Reshaping a nanobody against a TonB family protein

The starting design was a nanobody of 115 residues, modelled with its CDR2 lying against a helix and a neighbouring loop and strand of a TonB family protein from Sedimenticola selenatireducens. All structures and binding effects here came from calculation, and none from experiment.

The target, possibly one domain of the full protein: MRNLYVTQLLKHIEQFKNYPLPARKRNIEGQVKVSFSLSASGILSGLQVTGGHALLNKATQRALERALPLPPSQVPVEWPIQVSFYLKYSLSM

The starting nanobody: QVQLQESGGGLVQPGGSLRLSCAASGSDISLYSMGWYRQPPGKQREWVATILRAGVEVYADSVKGRFAISRDNAKNTVYLQMNDLKPEDTAVYYCNAERGGVDSWGQGTQVTVSS

Backbone model:
Amino acid sequence: MRNLYVTQLLKHIEQFKNYPLPARKRNIEGQVKVSFSLSASGILSGLQVTGGHALLNKATQRALERALPLPPSQVPVEWPIQVSFYLKYSLSM
Amino acid sequence: QVQLQESGGGLVQPGGSLRLSCAASGSDISLYSMGWYRQPPGKQREWVATILRAGVEVYADSVKGRFAISRDNAKNTVYLQMNDLKPEDTAVYYCNAERGGVDSWGQGTQVTVSS
């Protein structure tokens, strides 16, 4: 069901996720949907960052900024690949 | 300490087009994630579009396919091309520069879409 490369990309991007202090102070939690098309040459297009509170969506855009360039695939994939996942922001941990 | 100045706002009929410009000074925009926000009458400021340092564009659903953000690092300027304008696009539009979680804002330019 989940592509191995998409799992690698999620793990990579998640390393750059930071809980924004204003959201933490206001106990704002949620998840942010990230989707994009990725070419064989590493070009990211059609980026959407949606579904969360504005502070979390912006924090996710910042995480993506820091995560670029994305790592290459270690496995064969059909290019371009459509990538979609959620980044979760939770204070319970 | 980047300073931002928007221009290009005005009155336009529905279906029309405008191009907003955001001239930056005090720092190179190549160091920043650049964006546009808008504040409709009586509403809170809302995000419109972002262009990352690497050139990746992202849009709010309400403007996707109608608006195009671009940057010209050599001119230190960011643009918002607005096509197929609708009355709900009426707002003060603000340019934004973001680096390391710190935002800088322009003073805004009024866009009014009215028949």

Residues are numbered sequentially along each chain, not by an antibody scheme. In CDR2, the binder's T50 hydrogen-bonded to target Q61, L52 and R53 met target E65, and V56 and V58 rested against target L47 and its neighbours. The binder's framework W47 also leaned on target Q61, while its CDR3 residue E98 lay against target K58 and R62. Each round made one or more swaps in the baseline, the best design up to that point.

We begin with V56M, at a binder valine that rested against target L44 and L47. The swap appeared strongly detrimental to predicted binding. The complex could no longer be modelled reliably, perhaps because a long, flexible methionine fitted those leucines less well than a compact valine.

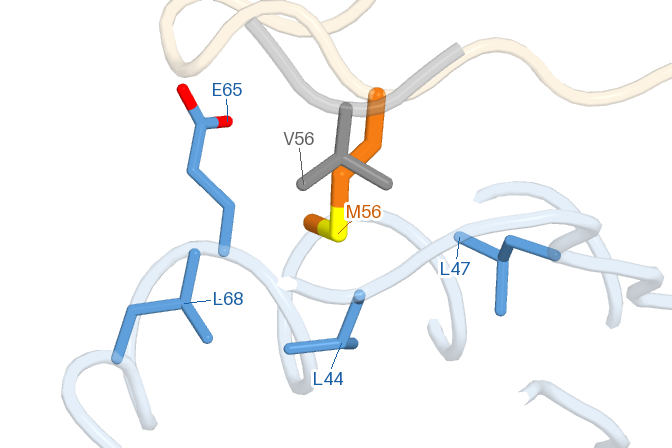
V56M near target L44, L47, E65 and L68, with the old side chain gray, the new one orange and the target's residues blue. Only one of the repeated predictions is pictured each time, with dashes for its possible hydrogen bonds; the description keeps to bonds found in a majority of the models.

Round two tried S33N in CDR1, where the binder's serine only grazed target E65. Binding was examined computationally, and the result was a large loss relative to the baseline. No dependable placement emerged. So faint a contact explains little, though there may have been no room for a larger side chain.

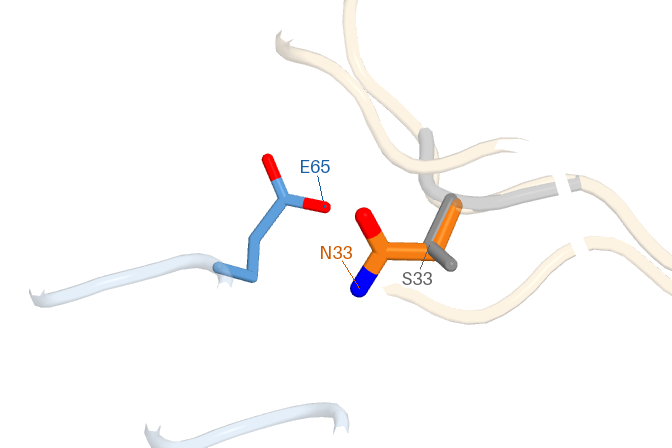
S33N laid onto the earlier design's pose, beside target E65.

Round three combined L52P/V58L. The binder's leucine had leaned on target E65, and its valine on target L47, Q48 and Q61. Probably, by the prediction, the pair left the binder holding the target far less tightly. Its position became uncertain. Proline restricts the backbone and might have distorted CDR2, but neither swap was tested alone.

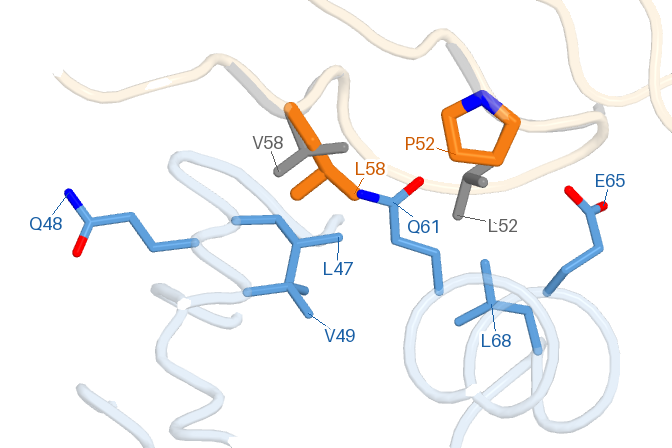
L52P/V58L laid onto the earlier design's pose, with target L47, Q48, V49, Q61, E65 and L68.

Round four made L52F/V58I, replacing the same binder leucine by target E65 and the same valine by target L47, Q48 and Q61. Checked in silico, it looked like a major upgrade, and it became the baseline. F52 reached across target L47, Q61, L64, E65 and L68, while I58 kept target L47 and Q61 but let go of Q48. Elsewhere, the binder's E98 gained a salt bridge to target R62, and its R53 no longer nestled against target E65, though it held that residue through polar bonds. The ring plausibly covered a leucine-rich patch that the old side chain had missed, but the credit belongs to the pair.

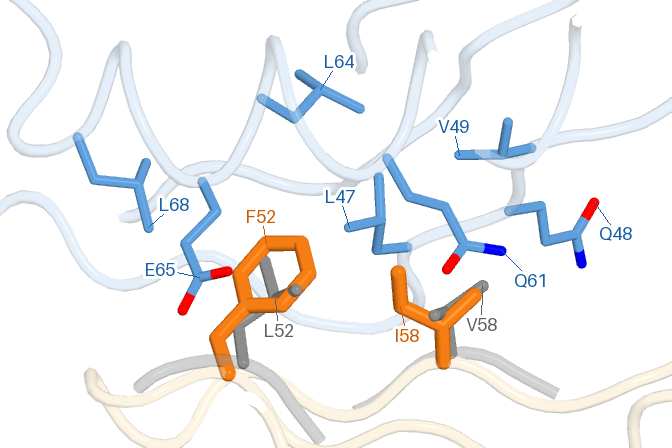
L52F/V58I among target L47, Q48, V49, Q61, L64, E65 and L68.

Next came T50D/R53H. In this baseline the binder's T50 only brushed target K58 and Q61, while R53 made a backbone hydrogen bond and a salt bridge to target E65. The variant was expected to bind far less tightly. Yet D50 formed salt bridges with target K58 and R62 and a hydrogen bond to Q61, and the binder's S33 and Y37 gained hydrogen bonds to target R62 and K58, respectively. H53 kept only the backbone bond. Losing the arginine's salt bridge, or stripping water from the new aspartate, may have outweighed those additions. More polar contacts did not make a better prediction.

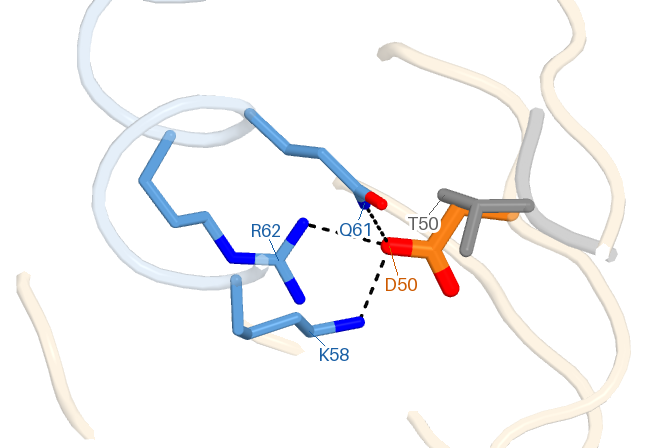
T50D with target K58, Q61 and R62.

Round six paired A54T/D103R. The binder's alanine had lightly touched target L68, and its CDR3 aspartate had just reached target R62. The pair appeared highly detrimental to modelled binding, and no trustworthy arrangement was found. An arginine facing an arginine could have caused repulsion, although the threonine's part is unknown.

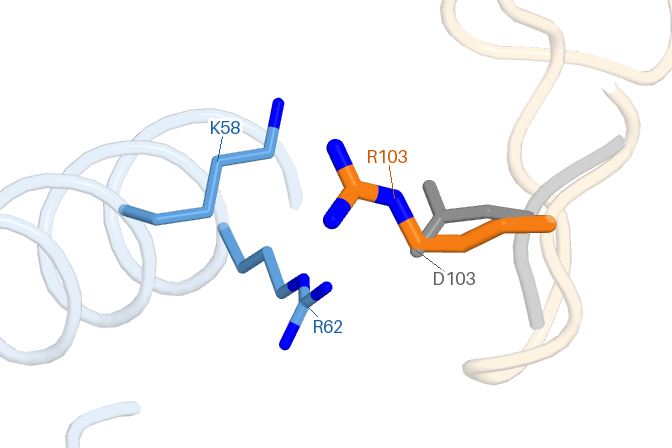
D103R laid onto the earlier design's pose, near target K58 and R62.

Round seven made F52Y, at the binder ring that covered target L47, Q61, L64, E65 and L68. When binding was computed, the result was a steep loss against the baseline. The binder had no settled position. Tyrosine adds only a hydroxyl, which suggests that this spot lacked either the room or a hydrogen-bonding partner for it.

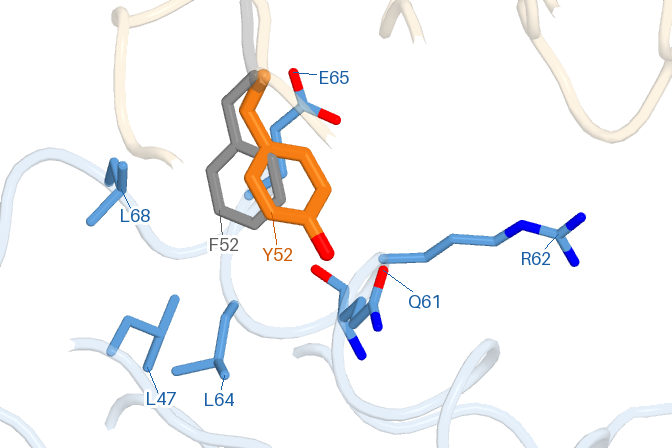
F52Y laid onto the earlier design's pose, among target L47, Q61, R62, L64, E65 and L68.

Round eight turned to E98S. The binder's glutamate lay against target R62 and formed a salt bridge with it, but also sat close to the like charge of target E65. The swap probably left the binder much weaker, according to the model, which could not place it with assurance. Serine would have removed the repulsion and the salt bridge together, and the bridge presumably mattered more.

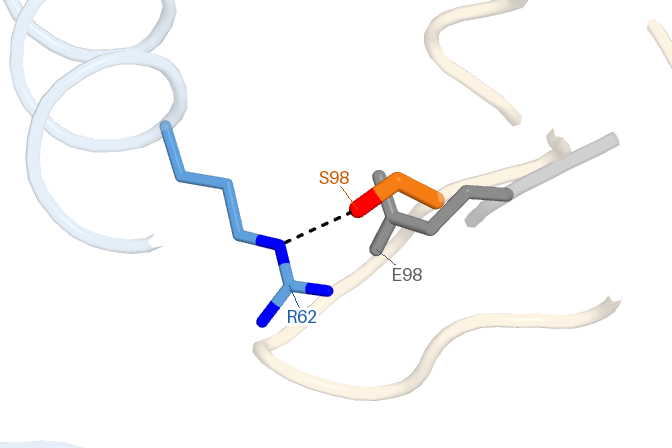
E98S beside target R62.

In round nine, D103T replaced the binder aspartate at the fringe of target R62. Checked in silico, this looked like a severe downgrade, with no reliable docking. The contact had been slight, but charges attract over a distance, so the acid may have contributed more than its touch suggested.

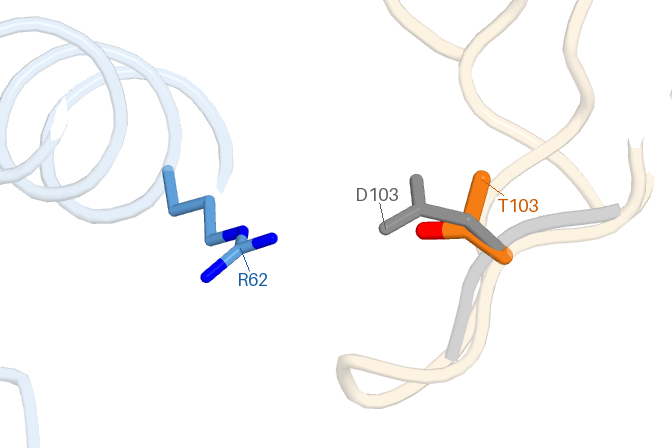
D103T laid onto the earlier design's pose, near target R62.

Round ten tried D103G, removing that same binder side chain near target R62 altogether. The variant was predicted to bind far less tightly than the baseline, and its placement was again doubtful. Arginine, threonine and glycine all lacked the negative charge, a plausible common cause, though a role for the aspartate in shaping CDR3 would fit too.

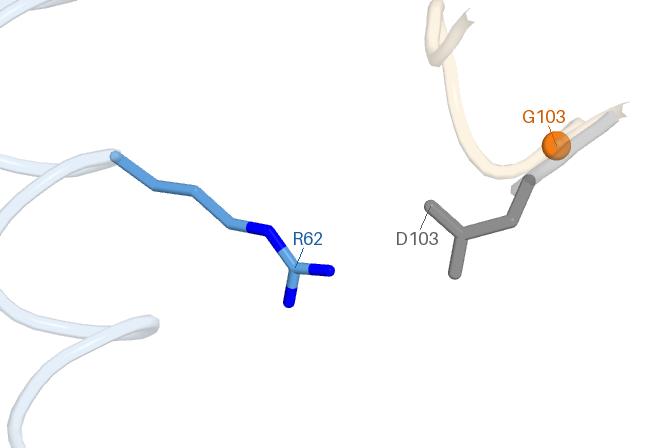
D103G laid onto the earlier design's pose, near target R62.

Round eleven brought F52K, putting a lysine in place of the binder ring on the patch around target L47, L64 and L68. The swap appeared roughly inconsequential for predicted binding, and the baseline stayed. However, the binder now sat differently, with K52 lying against target E78 and forming a salt bridge to it. A similar outcome in another pose was no evidence that lysine suited the leucine patch.

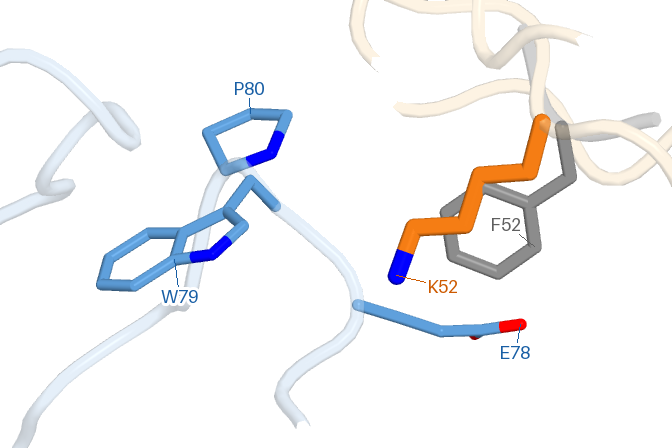
F52K with the old binder laid onto the new pose, near target E78, W79 and P80.

Round twelve combined F52Y/E98W, changing both the binder's ring on the leucine patch and its glutamate paired with target R62. The computed result was a heavy loss relative to the baseline, without a credible pose. Tyrosine had already fared badly alone, so little could be learned about the tryptophan beyond its failure to compensate.

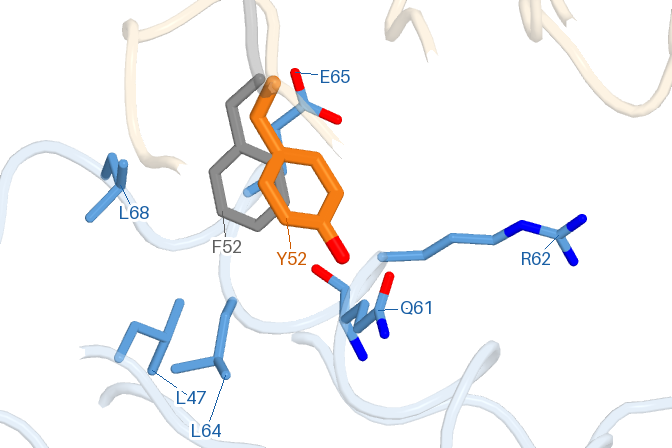
F52Y laid onto the earlier design's pose, with target L47, Q61, R62, L64, E65 and L68.

Round thirteen made F52Y/V56I, at that same binder ring and at the valine resting on target L44 and L47. Probably these swaps left the binder gripping far less tightly, as modelled. Where it sat was unresolved. The tyrosine could account for that by itself, leaving the effect of isoleucine an open question.

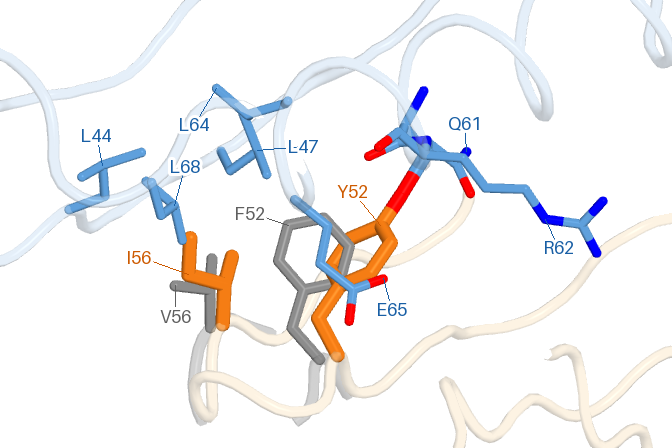
F52Y/V56I among target L44, L47, Q61, R62, L64, E65 and L68.

Round fourteen moved to D28S, at a binder CDR1 residue with no lasting contact to the target. Checked in silico, it looked like a wash and was not carried forward. The serine made no consistent contact either, as would fit a position outside the interface.

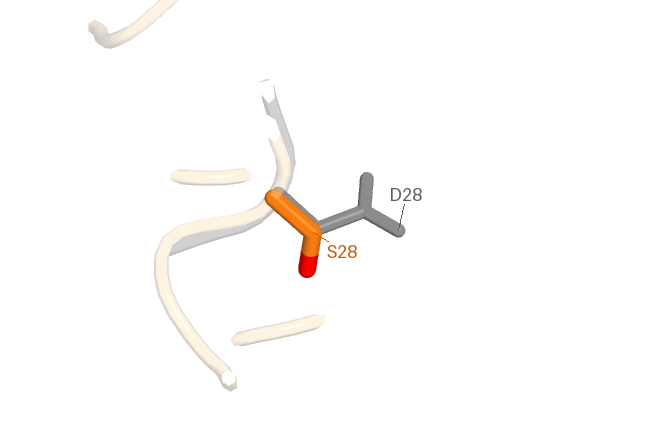
D28S, with no target residue close enough to be drawn.

Round fifteen tried E98D, shortening the binder acid that paired with target R62 and lay near target E65. The variant was expected to bind more tightly, and it became the baseline. D98 formed salt bridges with both target K58 and R62, and the close approach to target E65 was gone. With one methylene fewer, the same charge seemed better placed between the basic residues and away from the acidic one.

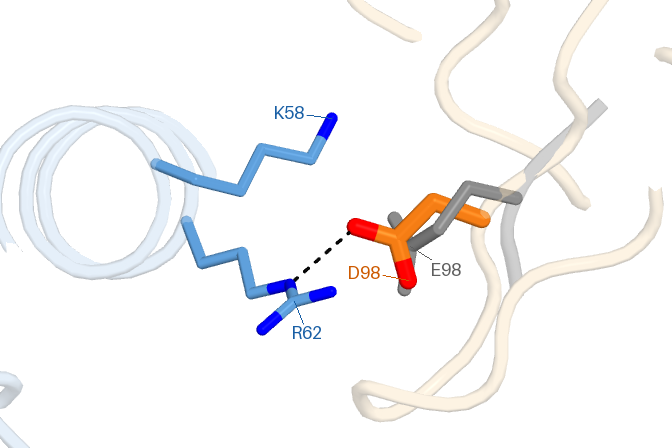
E98D with target K58 and R62.

Round sixteen made F52I, at the binder phenylalanine still spanning target L47, Q61, L64, E65 and L68. It appeared sharply detrimental to predicted binding, and the complex could not be pinned down. Being hydrophobic was apparently not enough, since a shorter, branched side chain could hardly cover the surface that the flat ring did.

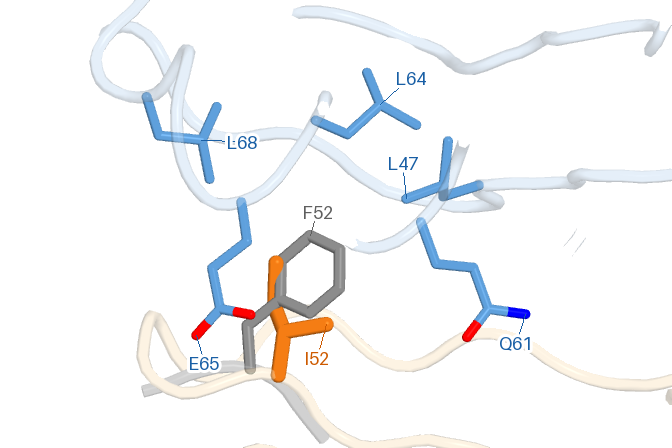
F52I among target L47, Q61, L64, E65 and L68.

Round seventeen joined I58M/D98W. The binder's isoleucine had rested on target L47 and Q61, and its aspartate had bridged target K58 and R62. Binding was modelled, and the result was a large loss against the baseline, with no convincing placement. Tryptophan cannot make those salt bridges, which would agree with the serine result, but the methionine may also have contributed.

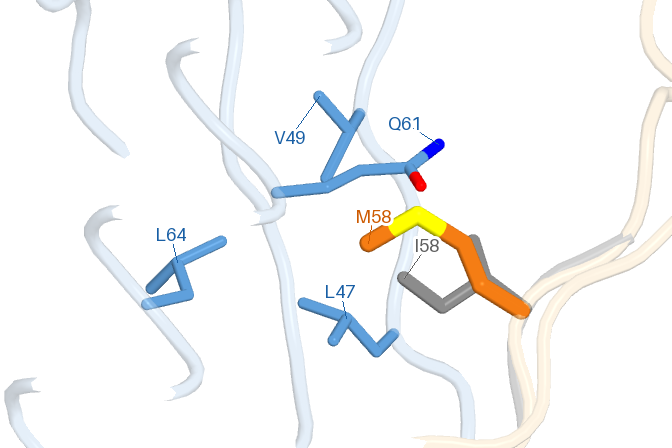
I58M laid onto the earlier design's pose, near target L47, V49, Q61 and L64.

Round eighteen tested I58W alone, at the binder's contact with target L47 and Q61. The calculation suggested that it probably left the binder attached far less tightly. No firm pose remained. The indole was likely too bulky for a space that had accommodated valine and isoleucine.

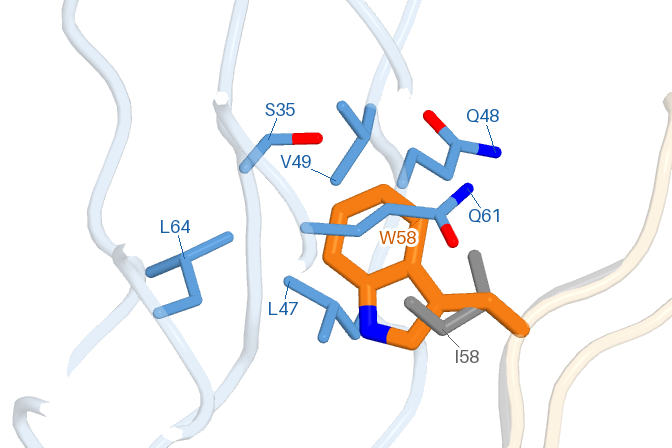
I58W laid onto the earlier design's pose, with target S35, L47, Q48, V49, Q61 and L64.

Round nineteen made T50H/F52S. In this baseline the binder's threonine hydrogen-bonded to target Q61, and its phenylalanine covered the leucine patch. Checked in silico, the pair looked like a drastic downgrade, and the binder's location was unclear. Serine would have left the patch largely bare and histidine might have crowded target Q61, but their effects could not be separated.

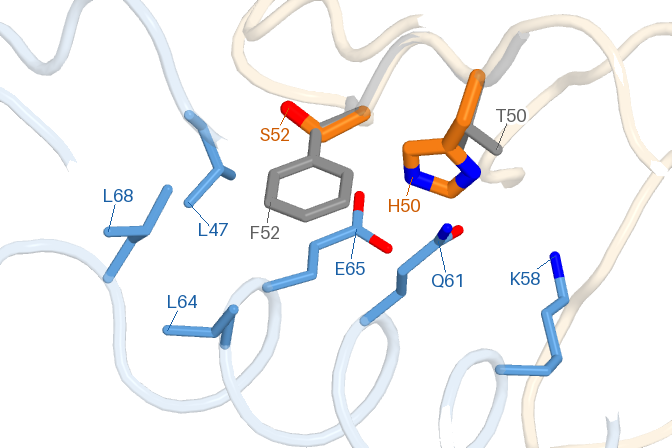
T50H/F52S laid onto the earlier design's pose, among target L47, K58, Q61, L64, E65 and L68.

The best design overall was the one from round fifteen, carrying L52F/V58I/E98D. It was predicted to bind far better than the starting nanobody, and its interface was modelled with confidence.

Its sequence: QVQLQESGGGLVQPGGSLRLSCAASGSDISLYSMGWYRQPPGKQREWVATIFRAGVEIYADSVKGRFAISRDNAKNTVYLQMNDLKPEDTAVYYCNADRGGVDSWGQGTQVTVSS

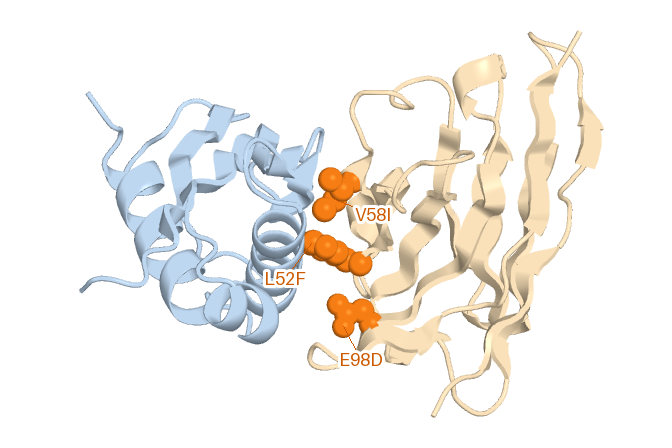
The whole final complex, with the target pale blue, the binder pale orange and the side chains that differ from the start as orange spheres.

So what did this target want from a binder? The predictions favored, first, a close-fitting nonpolar cover for the patch formed by target L47, L64 and L68 and flanked by Q61 and E65. That meant phenylalanine at binder position 52, supported by compact, branched side chains, V56 and I58, against target L47.

They also favored matching the charges along the target's helix. The binder's D98 paired with target K58 and R62, its D103 also made a salt bridge to target R62 in the best design, and its R53 held target E65 by both a salt bridge and a backbone hydrogen bond. Target Q61 was met by the binder's W47 and by a hydrogen bond from its T50.

What the predictions disfavored was tyrosine or isoleucine at binder position 52, methionine at 56, tryptophan at 58, asparagine at 33, and losing the acid at 98 or 103. Extra charge pairs were no guarantee either. The modelled interface favored a flat ring on the leucines and a short acid between the basic residues, with little tolerance for near substitutes.